The target was the [ribosomal protein bS18]-alanine N-acetyltransferase of Vagococcus vulneris, possibly represented by a single domain. The binding site ran across several strands, their adjoining loops and a helical edge.

Target sequence: MTMYQLIEPTSVTNELTVTLYKLSQAAFDFGSPWTEQQFADALANSNNRTLIICDDQSQNTLAYCTIQVVLDEAELLAIAVSPEQQGKNTGKRIWYEMKKLLRTEGCHKCFLEVRESNQIARSFYETLGFERIGTRKKYYHFPTESAILMAISL

Starting sequence of the 66-residue minibinder: ETVEELMARLSKDEKDYLEEALRKLEPWEFSFAATRKLSELGFSEEEIKQLLVRYRRIFREEAAKE

All structures and binding outcomes were computational predictions, with no experimental support.

In the starting model, binder helix 3 and the preceding loop faced target Trp34, Gln38, Asp41, Ala42 and Leu77. Binder helix 4 ran from target Val70 and Leu71, past the acidic Asp72, Glu73, Glu75 and Glu113, to Thr135, Arg136 and Leu149. Each step introduced one or more substitutions into the parent sequence, the best design up to that point.

## Step 1

The Leu22Tyr/Trp28Leu variant was predicted to be a weaker binder than the parent sequence. Binder Trp28, in helix 3, had rested against target Trp34, Gln38, Asp41, Ala42 and Leu77, whereas Leu22, in helix 2, had made no persistent contact. The variant could not be placed reliably. Leucine may have been too small to replace the indole, although Tyr22 could also have contributed. Neither substitution was kept.

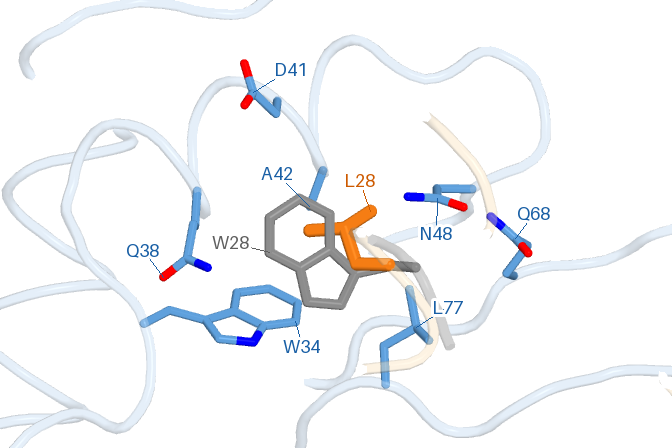
Trp28Leu near target Trp34, Asp41 and Leu77, with the old side chain in gray, the new one in orange and target residues in blue. In every panel, a dashed line is a polar contact in that particular model; the description keeps to bonds found in a majority of the models.

## Step 2

According to the prediction, the Leu52Glu variant bound far worse than the parent sequence. Binder Leu52, in helix 4, had lain against target Val70, and no dependable complex was obtained with glutamate. A carboxylate is costly to bury against valine and was probably also unwelcome near the target's acidic residues. Leucine was retained.

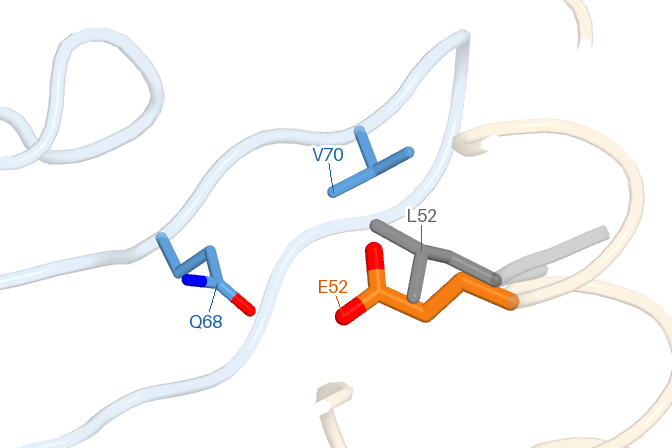
Leu52Glu, overlaid on the parent pose, with target Gln68 and Val70.

## Step 3

With Arg23Ile, the binder was expected to bind more tightly. Either side chain at this helix 2 position only grazed target Arg136 and Tyr139, so the local contacts did not explain the gain. Elsewhere, binder Arg60 acquired a salt bridge to target Glu75 and contact with Leu149, suggesting an indirect effect on the seating of helix 4. The variant became the parent sequence.

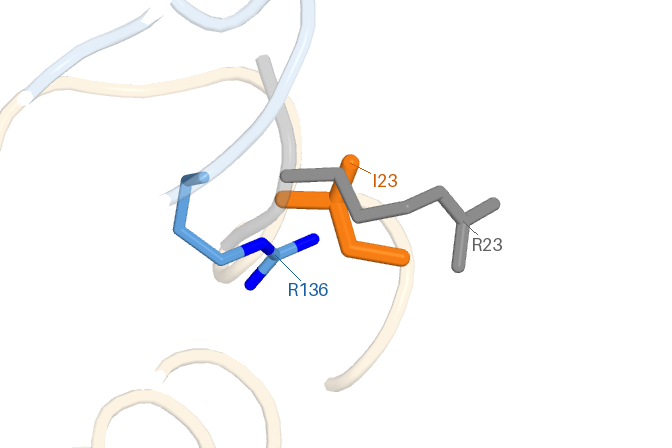
Arg23Ile beside target Arg136.

## Step 4

Lys49Val/Arg56Lys/Ala63Gln was predicted to reduce binding greatly, and the binding mode became uncertain. In the parent's helix 4, Lys49 had leaned on target Val70 and Leu71, and Arg56 had formed salt bridges with target Glu75 and Glu113. Binder Ala63 had sat against target Gly134, Arg136 and Leu149, with a backbone-to-backbone hydrogen bond to Thr135. Shorter reach at 49, loss of the guanidinium at 56 and crowding at 63 were all plausible causes. The set was discarded.

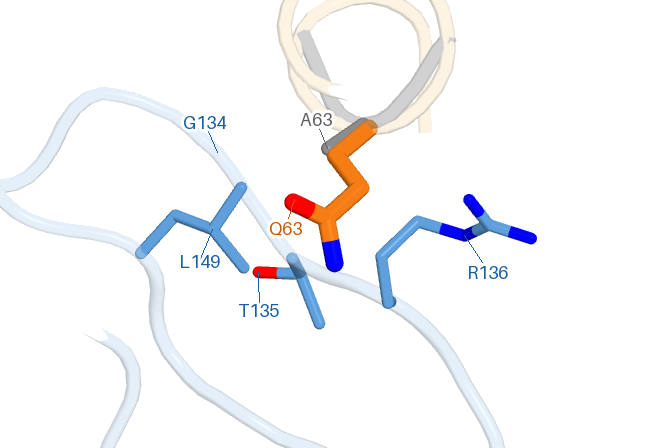
Ala63Gln, overlaid on the parent pose, with target Gly134, Thr135, Arg136 and Leu149.

## Step 5

The Lys49Arg/Val53Pro variant was predicted to be a far weaker binder than the parent sequence. Both original binder residues had covered target Val70 and Leu71, and the variant had no well-defined placement. Arginine preserved charge and a long side chain, whereas proline lacks the amide hydrogen needed within a helix. Distortion of helix 4 was therefore the likelier, though unisolated, cause. The parent was retained.

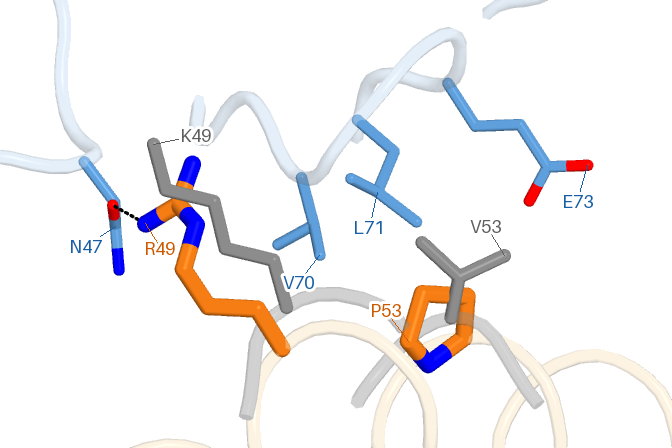
Lys49Arg/Val53Pro with target Asn47, Val70, Leu71 and Glu73.

## Step 6

According to the prediction, the Ala64Lys variant bound worse than the parent sequence. Binder Ala64, near the end of helix 4, had brushed target Ile133 and Gly134, while lysine brushed only Ile133. The salt bridge from binder Arg60 to target Glu75 also disappeared. The longer, charged side chain may have shifted the helix without finding a partner of its own. Alanine was kept.

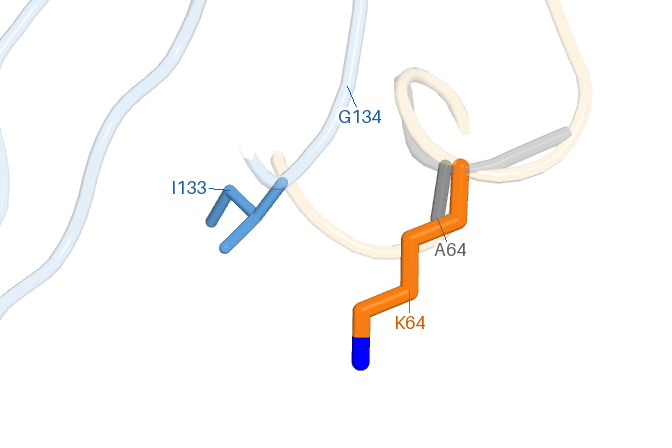
Ala64Lys beside target Ile133 and Gly134.

## Step 7

With Leu25Phe/Glu26Leu/Ala63His, the binder was expected to bind much less tightly. In the binder loop, Leu25 had made a backbone hydrogen bond to target Tyr139, and Glu26 a hydrogen bond to target Trp34. No credible pose remained. A leucine side chain cannot accept a hydrogen bond, and histidine may have crowded the close approach to target Thr135, but the effects were not separable. All were rejected.

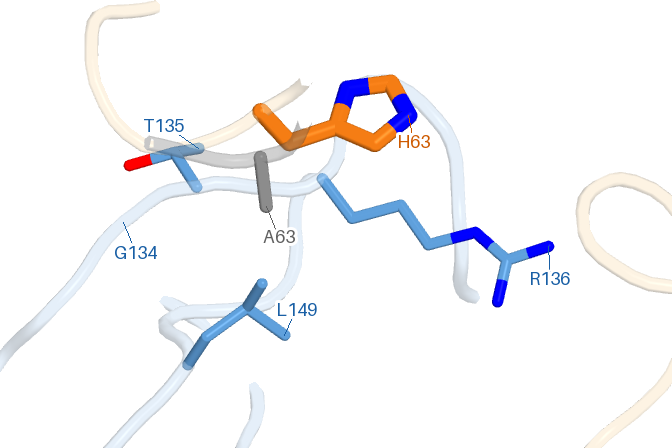
Ala63His with target Gly134, Thr135, Arg136 and Leu149.

## Step 8

Glu26Asp/Glu29Gln was predicted to enhance binding. Binder Asp26 preserved the hydrogen bond to target Trp34, while Gln29, in helix 3, only skimmed target Gln38, to which glutamate had been hydrogen-bonded. Binder Trp28 exchanged packing on target Gln38 for Asn45 and Asn48, Phe32 reached target Asp41, and Leu52 lost contact with target Val70. A shorter loop anchor or reduced negative charge may have let helix 3 settle better against this acidic target. Both substitutions were carried forward.

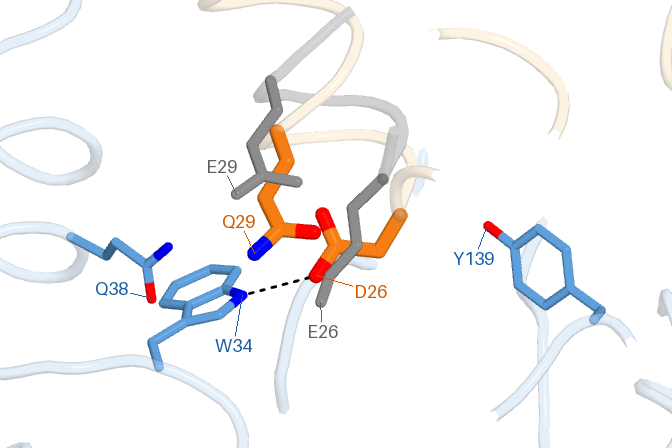
Glu26Asp/Glu29Gln with target Trp34, Gln38 and Tyr139.

## Step 9

The Phe59Met/Glu66Gln variant was predicted to be a far weaker binder than the parent sequence. In binder helix 4, Met59 kept the contacts of phenylalanine with target Arg136 and Leu149 but not Tyr139. At the binder's C-terminus, Gln66 rested on target Thr135, replacing a hydrogen bond from glutamate to the target Lys137 backbone.

Binder Leu22 and Arg56 gained hydrogen bonds to target Arg136 and Gln68, respectively. However, binder Asp26 released target Trp34, Trp28 left target Asn48, and Phe32 left target Asp41. This loosening around helix 3 may have outweighed the gains, and the pair was dropped.

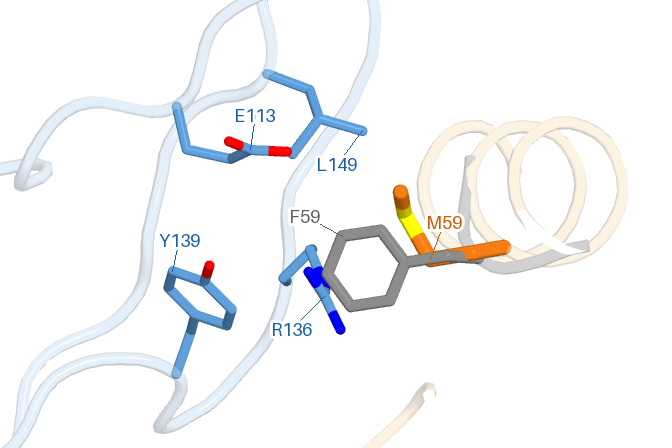
Phe59Met with target Arg136, Tyr139 and Leu149.

## Step 10

According to the prediction, the Leu25Asn/Arg56Gln variant bound far worse than the parent sequence, and its position on the target was unresolved. Binder Leu25 had bonded to target Tyr139 through its backbone, which asparagine could in principle also do. Glutamine, however, lacked the charge and reach with which binder Arg56 had engaged target Glu75 and Glu113, making it the more obvious suspect. Neither change was adopted.

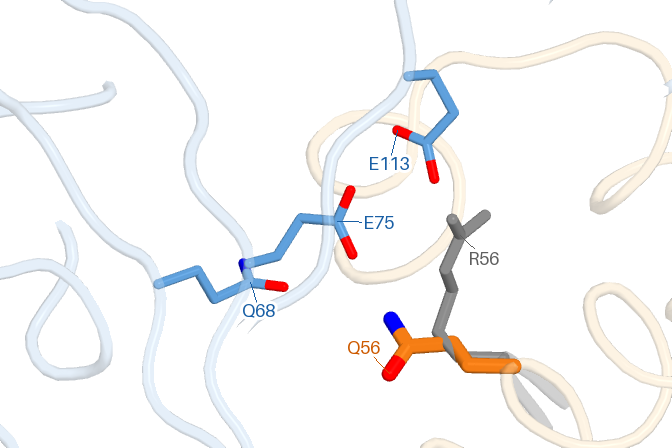
Arg56Gln with target Gln68, Glu75 and Glu113.

## Step 11

With Glu45Thr/Arg56Glu, the binder was expected to bind much less tightly. Binder Glu45, in helix 4, had made only marginal contact with target Ser46. Charge reversal at binder position 56 would have set a carboxylate against target Glu75 and Glu113, and repulsion probably contributed to the absence of a reliable pose. The parent was unchanged.

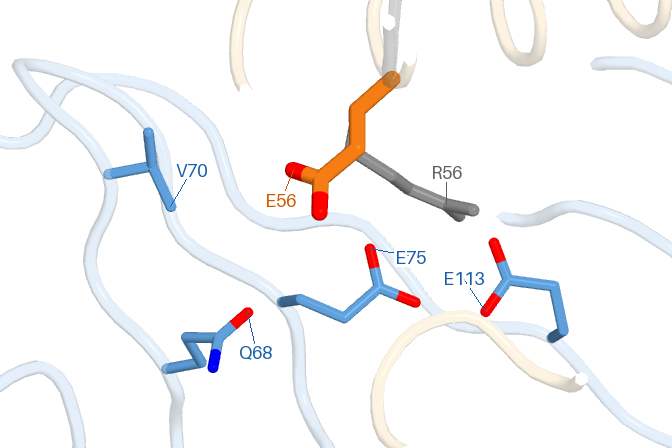
Arg56Glu with target Gln68, Glu75 and Glu113.

## Step 12

Leu22Phe/Phe59Met was predicted to reduce binding greatly, leaving no trustworthy model of the complex. Binder Leu22 had lightly touched target Tyr139, and Phe59 had lain against target Arg136, Tyr139 and Leu149. Since Met59 had been compatible with a defined pose in step 9, the bulkier ring at 22 may have interfered, alone or together with methionine. The pair was not kept.

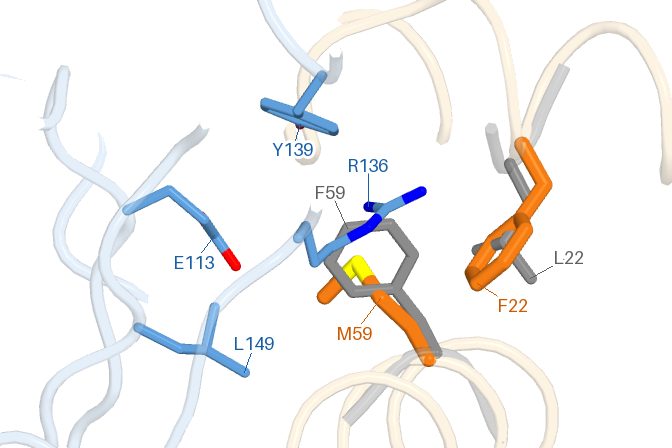
Leu22Phe/Phe59Met with target Arg136, Tyr139 and Leu149.

## Step 13

The Trp28Phe variant was predicted to bind about as well as the parent sequence. Binder Phe28 retained contact with target Trp34, Asp41, Ala42 and Leu77, but gave up Asn45, Asn48 and a hydrogen bond to the Gln38 backbone. Binder Leu52 regained target Val70. An aromatic ring thus appeared sufficient here without the indole nitrogen. In the absence of a gain, tryptophan stayed.

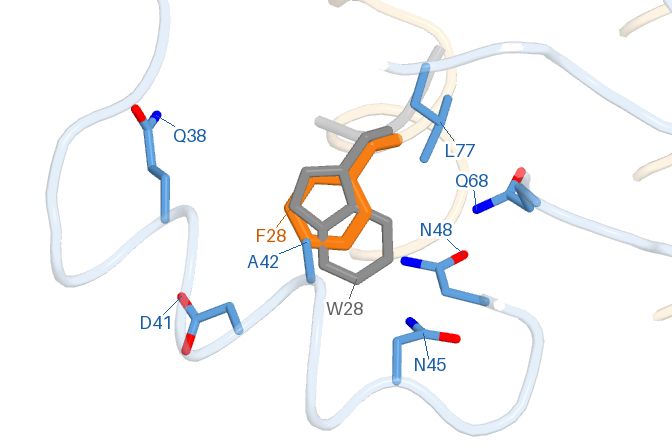
Trp28Phe with target Gln38, Asp41, Ala42 and Leu77.

## Step 14

According to the prediction, the Phe32Ser/Phe59Tyr/Ala63Leu variant bound far worse than the parent sequence and could not be positioned with confidence. Serine removed the binder ring that had rested on target Asp41, tyrosine added a hydroxyl near target Leu149, and leucine added bulk near the target Thr135 backbone. Any of these could have disturbed the fit, and none was carried forward.

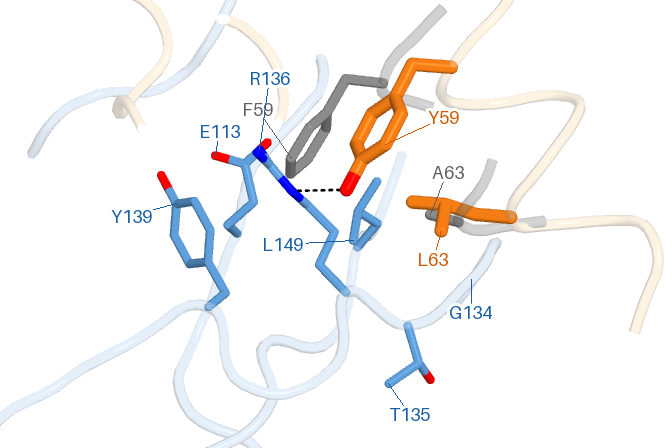
Phe59Tyr/Ala63Leu with target Thr135, Arg136, Tyr139 and Leu149.

## Step 15

With Gln29Ser/Arg57His, the binder was expected to bind much less tightly. Binder Ser29 lost the slight contact with target Gln38. In helix 4, His57 still touched target Glu73, but through a hydrogen bond in place of arginine's salt bridge. Binder Trp28, Phe32 and Arg60 also lost target Asn48, Asp41 and Leu149, respectively. A shorter, largely neutral histidine probably suited the acidic patch less well, although serine may have shared responsibility. The parent was retained.

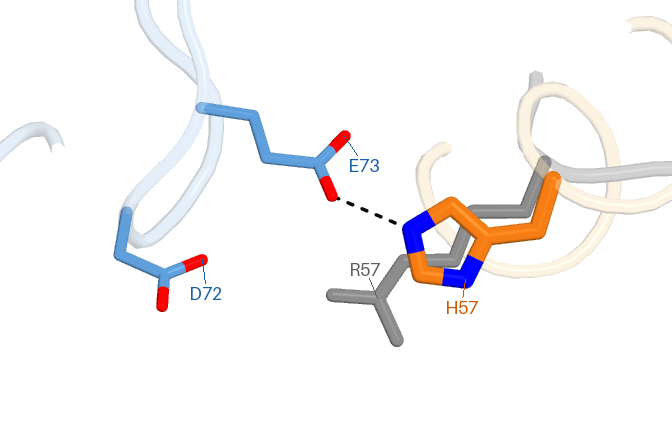
Arg57His with target Asp72 and Glu73.

## Step 16

Arg56His was predicted to reduce binding greatly, and no reliable pose replaced the one in which binder Arg56 had paired with target Glu75 and Glu113. This substitution isolated position 56. Together with the failed combinations containing lysine, glutamine or glutamate, it suggested that arginine's length and guanidinium group mattered beyond charge alone. Arginine was kept.

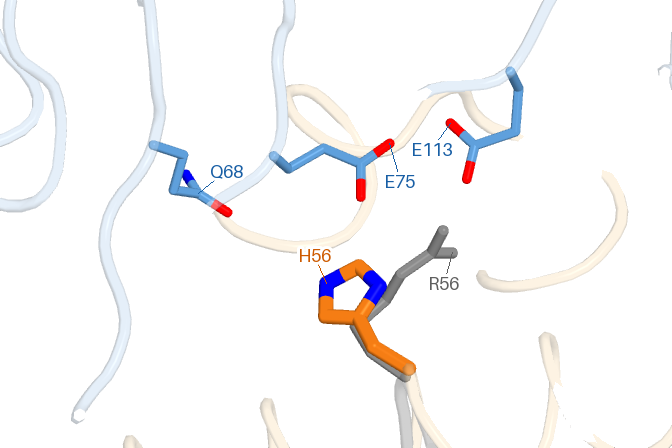
Arg56His with target Gln68, Glu75 and Glu113.

## Step 17

The Ile23Arg/Trp28Phe/Phe59Met variant was predicted to be a stronger binder than the parent sequence. The restored binder Arg23 again only grazed target Arg136 and Tyr139. Binder Phe28 lay against target Trp34, Asp41, Ala42, Asn45 and Leu77, while Met59 kept only target Arg136. Binder Leu22 gained a backbone hydrogen bond to target Arg136, Leu52 returned to target Val70, and Pro27 left target Glu113. Binder Arg56 traded its salt bridges for a hydrogen bond to target Gln68, while still lying against Glu75.

The contacts did not readily explain the gain. Arg23 had been inferior to isoleucine, Phe28 alone had been neutral, and Met59 had appeared in unfavorable pairs, so the benefit probably depended on the combination. The variant became the parent sequence.

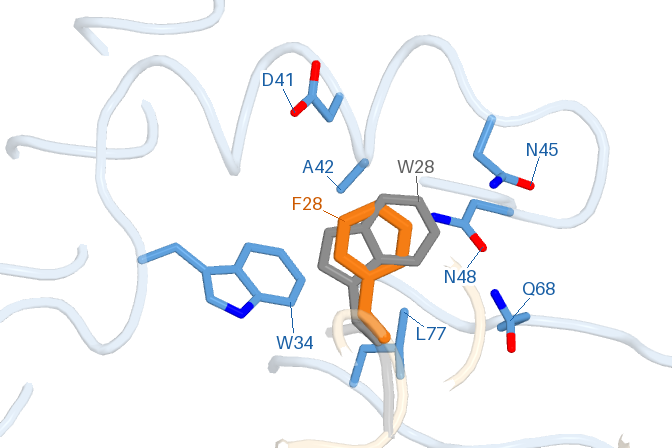
Trp28Phe with target Trp34, Asp41, Ala42, Asn45 and Leu77.

## Step 18

According to the prediction, the Leu22Val/Gln29Gly/Arg56Asn variant bound far worse than the parent sequence, with no settled binding mode. Asparagine was probably too short to span target Gln68 and Glu75 as binder Arg56 had. Valine and glycine also favor helices less than the residues they replaced, and may have unsettled binder position 22 at target Arg136 and position 29 near target Gln38. The set was discarded.

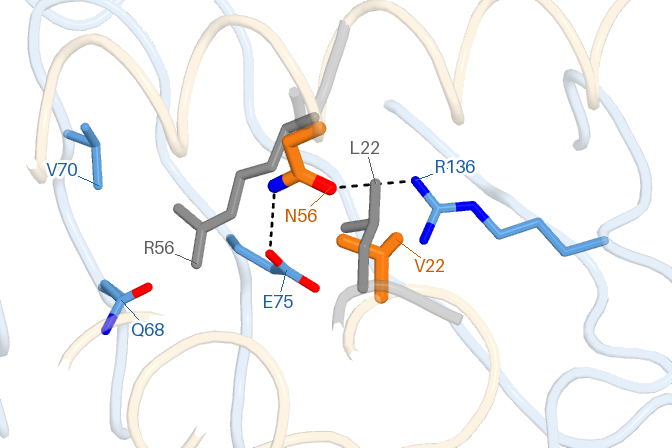
Leu22Val/Arg56Asn with target Gln68, Glu75 and Arg136.

## Step 19

With Pro27Gly/Lys49Met/Arg57Lys, the binder was expected to bind much less tightly, and the modelled complex was unreliable. Binder Pro27 had touched target Glu75, Lys49 had covered target Val70 and Leu71, and Arg57 had formed salt bridges with target Asp72 and Glu73. Flexibility at the start of helix 3, lost charge at 49 or the smaller charged group at 57 could each have contributed. The parent was retained.

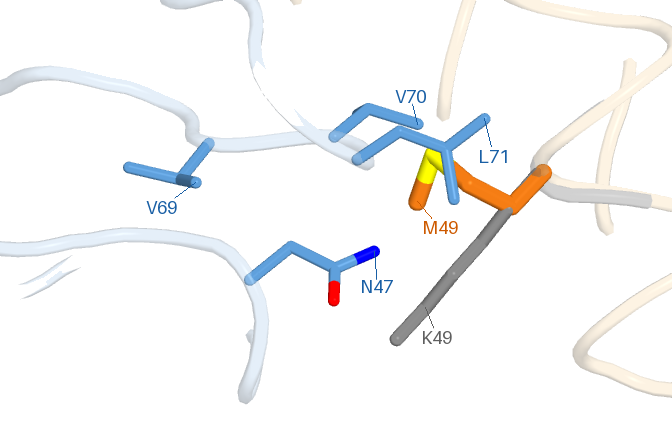
Lys49Met, overlaid on the parent pose, with target Asn47, Val70 and Leu71.

## Overall result

The best design came from step 17 and differed from the start by Glu26Asp/Trp28Phe/Glu29Gln/Phe59Met. It was predicted to bind far better than the starting design, with a confidently modelled interface.

Final sequence: ETVEELMARLSKDEKDYLEEALRKLDPFQFSFAATRKLSELGFSEEEIKQLLVRYRRIMREEAAKE

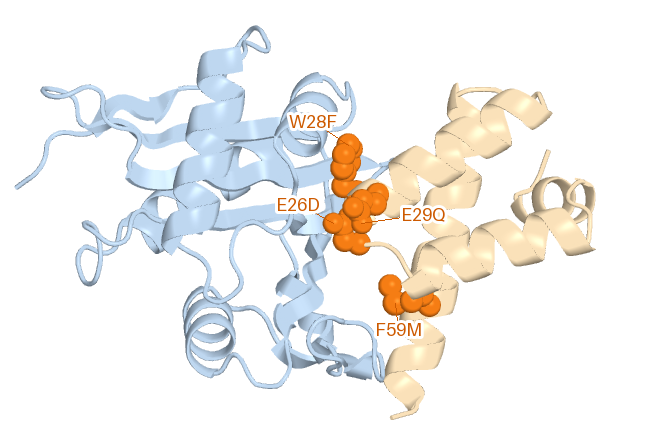
The final complex, with the target in pale blue, the binder in pale orange and side chains that differ from the start as orange spheres.

The predictions favored arginines on binder helix 4 facing the target's acidic strip: Arg56 at Gln68 and Glu75, Arg57 at Asp72 and Glu73, and Arg60 at Glu73 and Glu75. Of these, only Arg56 was tested alone, and every variant lacking it fared far worse. Target Val70 and Leu71 were best covered by the aliphatic surfaces of binder Lys49, Leu52 and Val53.

On the helix 3 side, the models favored an aromatic residue at binder position 28, against target Trp34, Ala42 and Leu77, and a hydrogen-bond acceptor at 26 for target Trp34, with Asp26 and Gln29 beneficial as a pair. Toward the C-terminus, they favored a hydrophobic residue at binder position 59 against target Arg136, with methionine succeeding in only one combination, and small residues at 63 and 64 beside target Gly134 and Thr135.

The predictions argued against a carboxylate at binder position 52, any tested replacement of Arg56, and lysine at 64. On the weaker evidence of combined substitutions, they also disfavored proline within helix 4, aromatic rings at 22 and larger side chains at 63.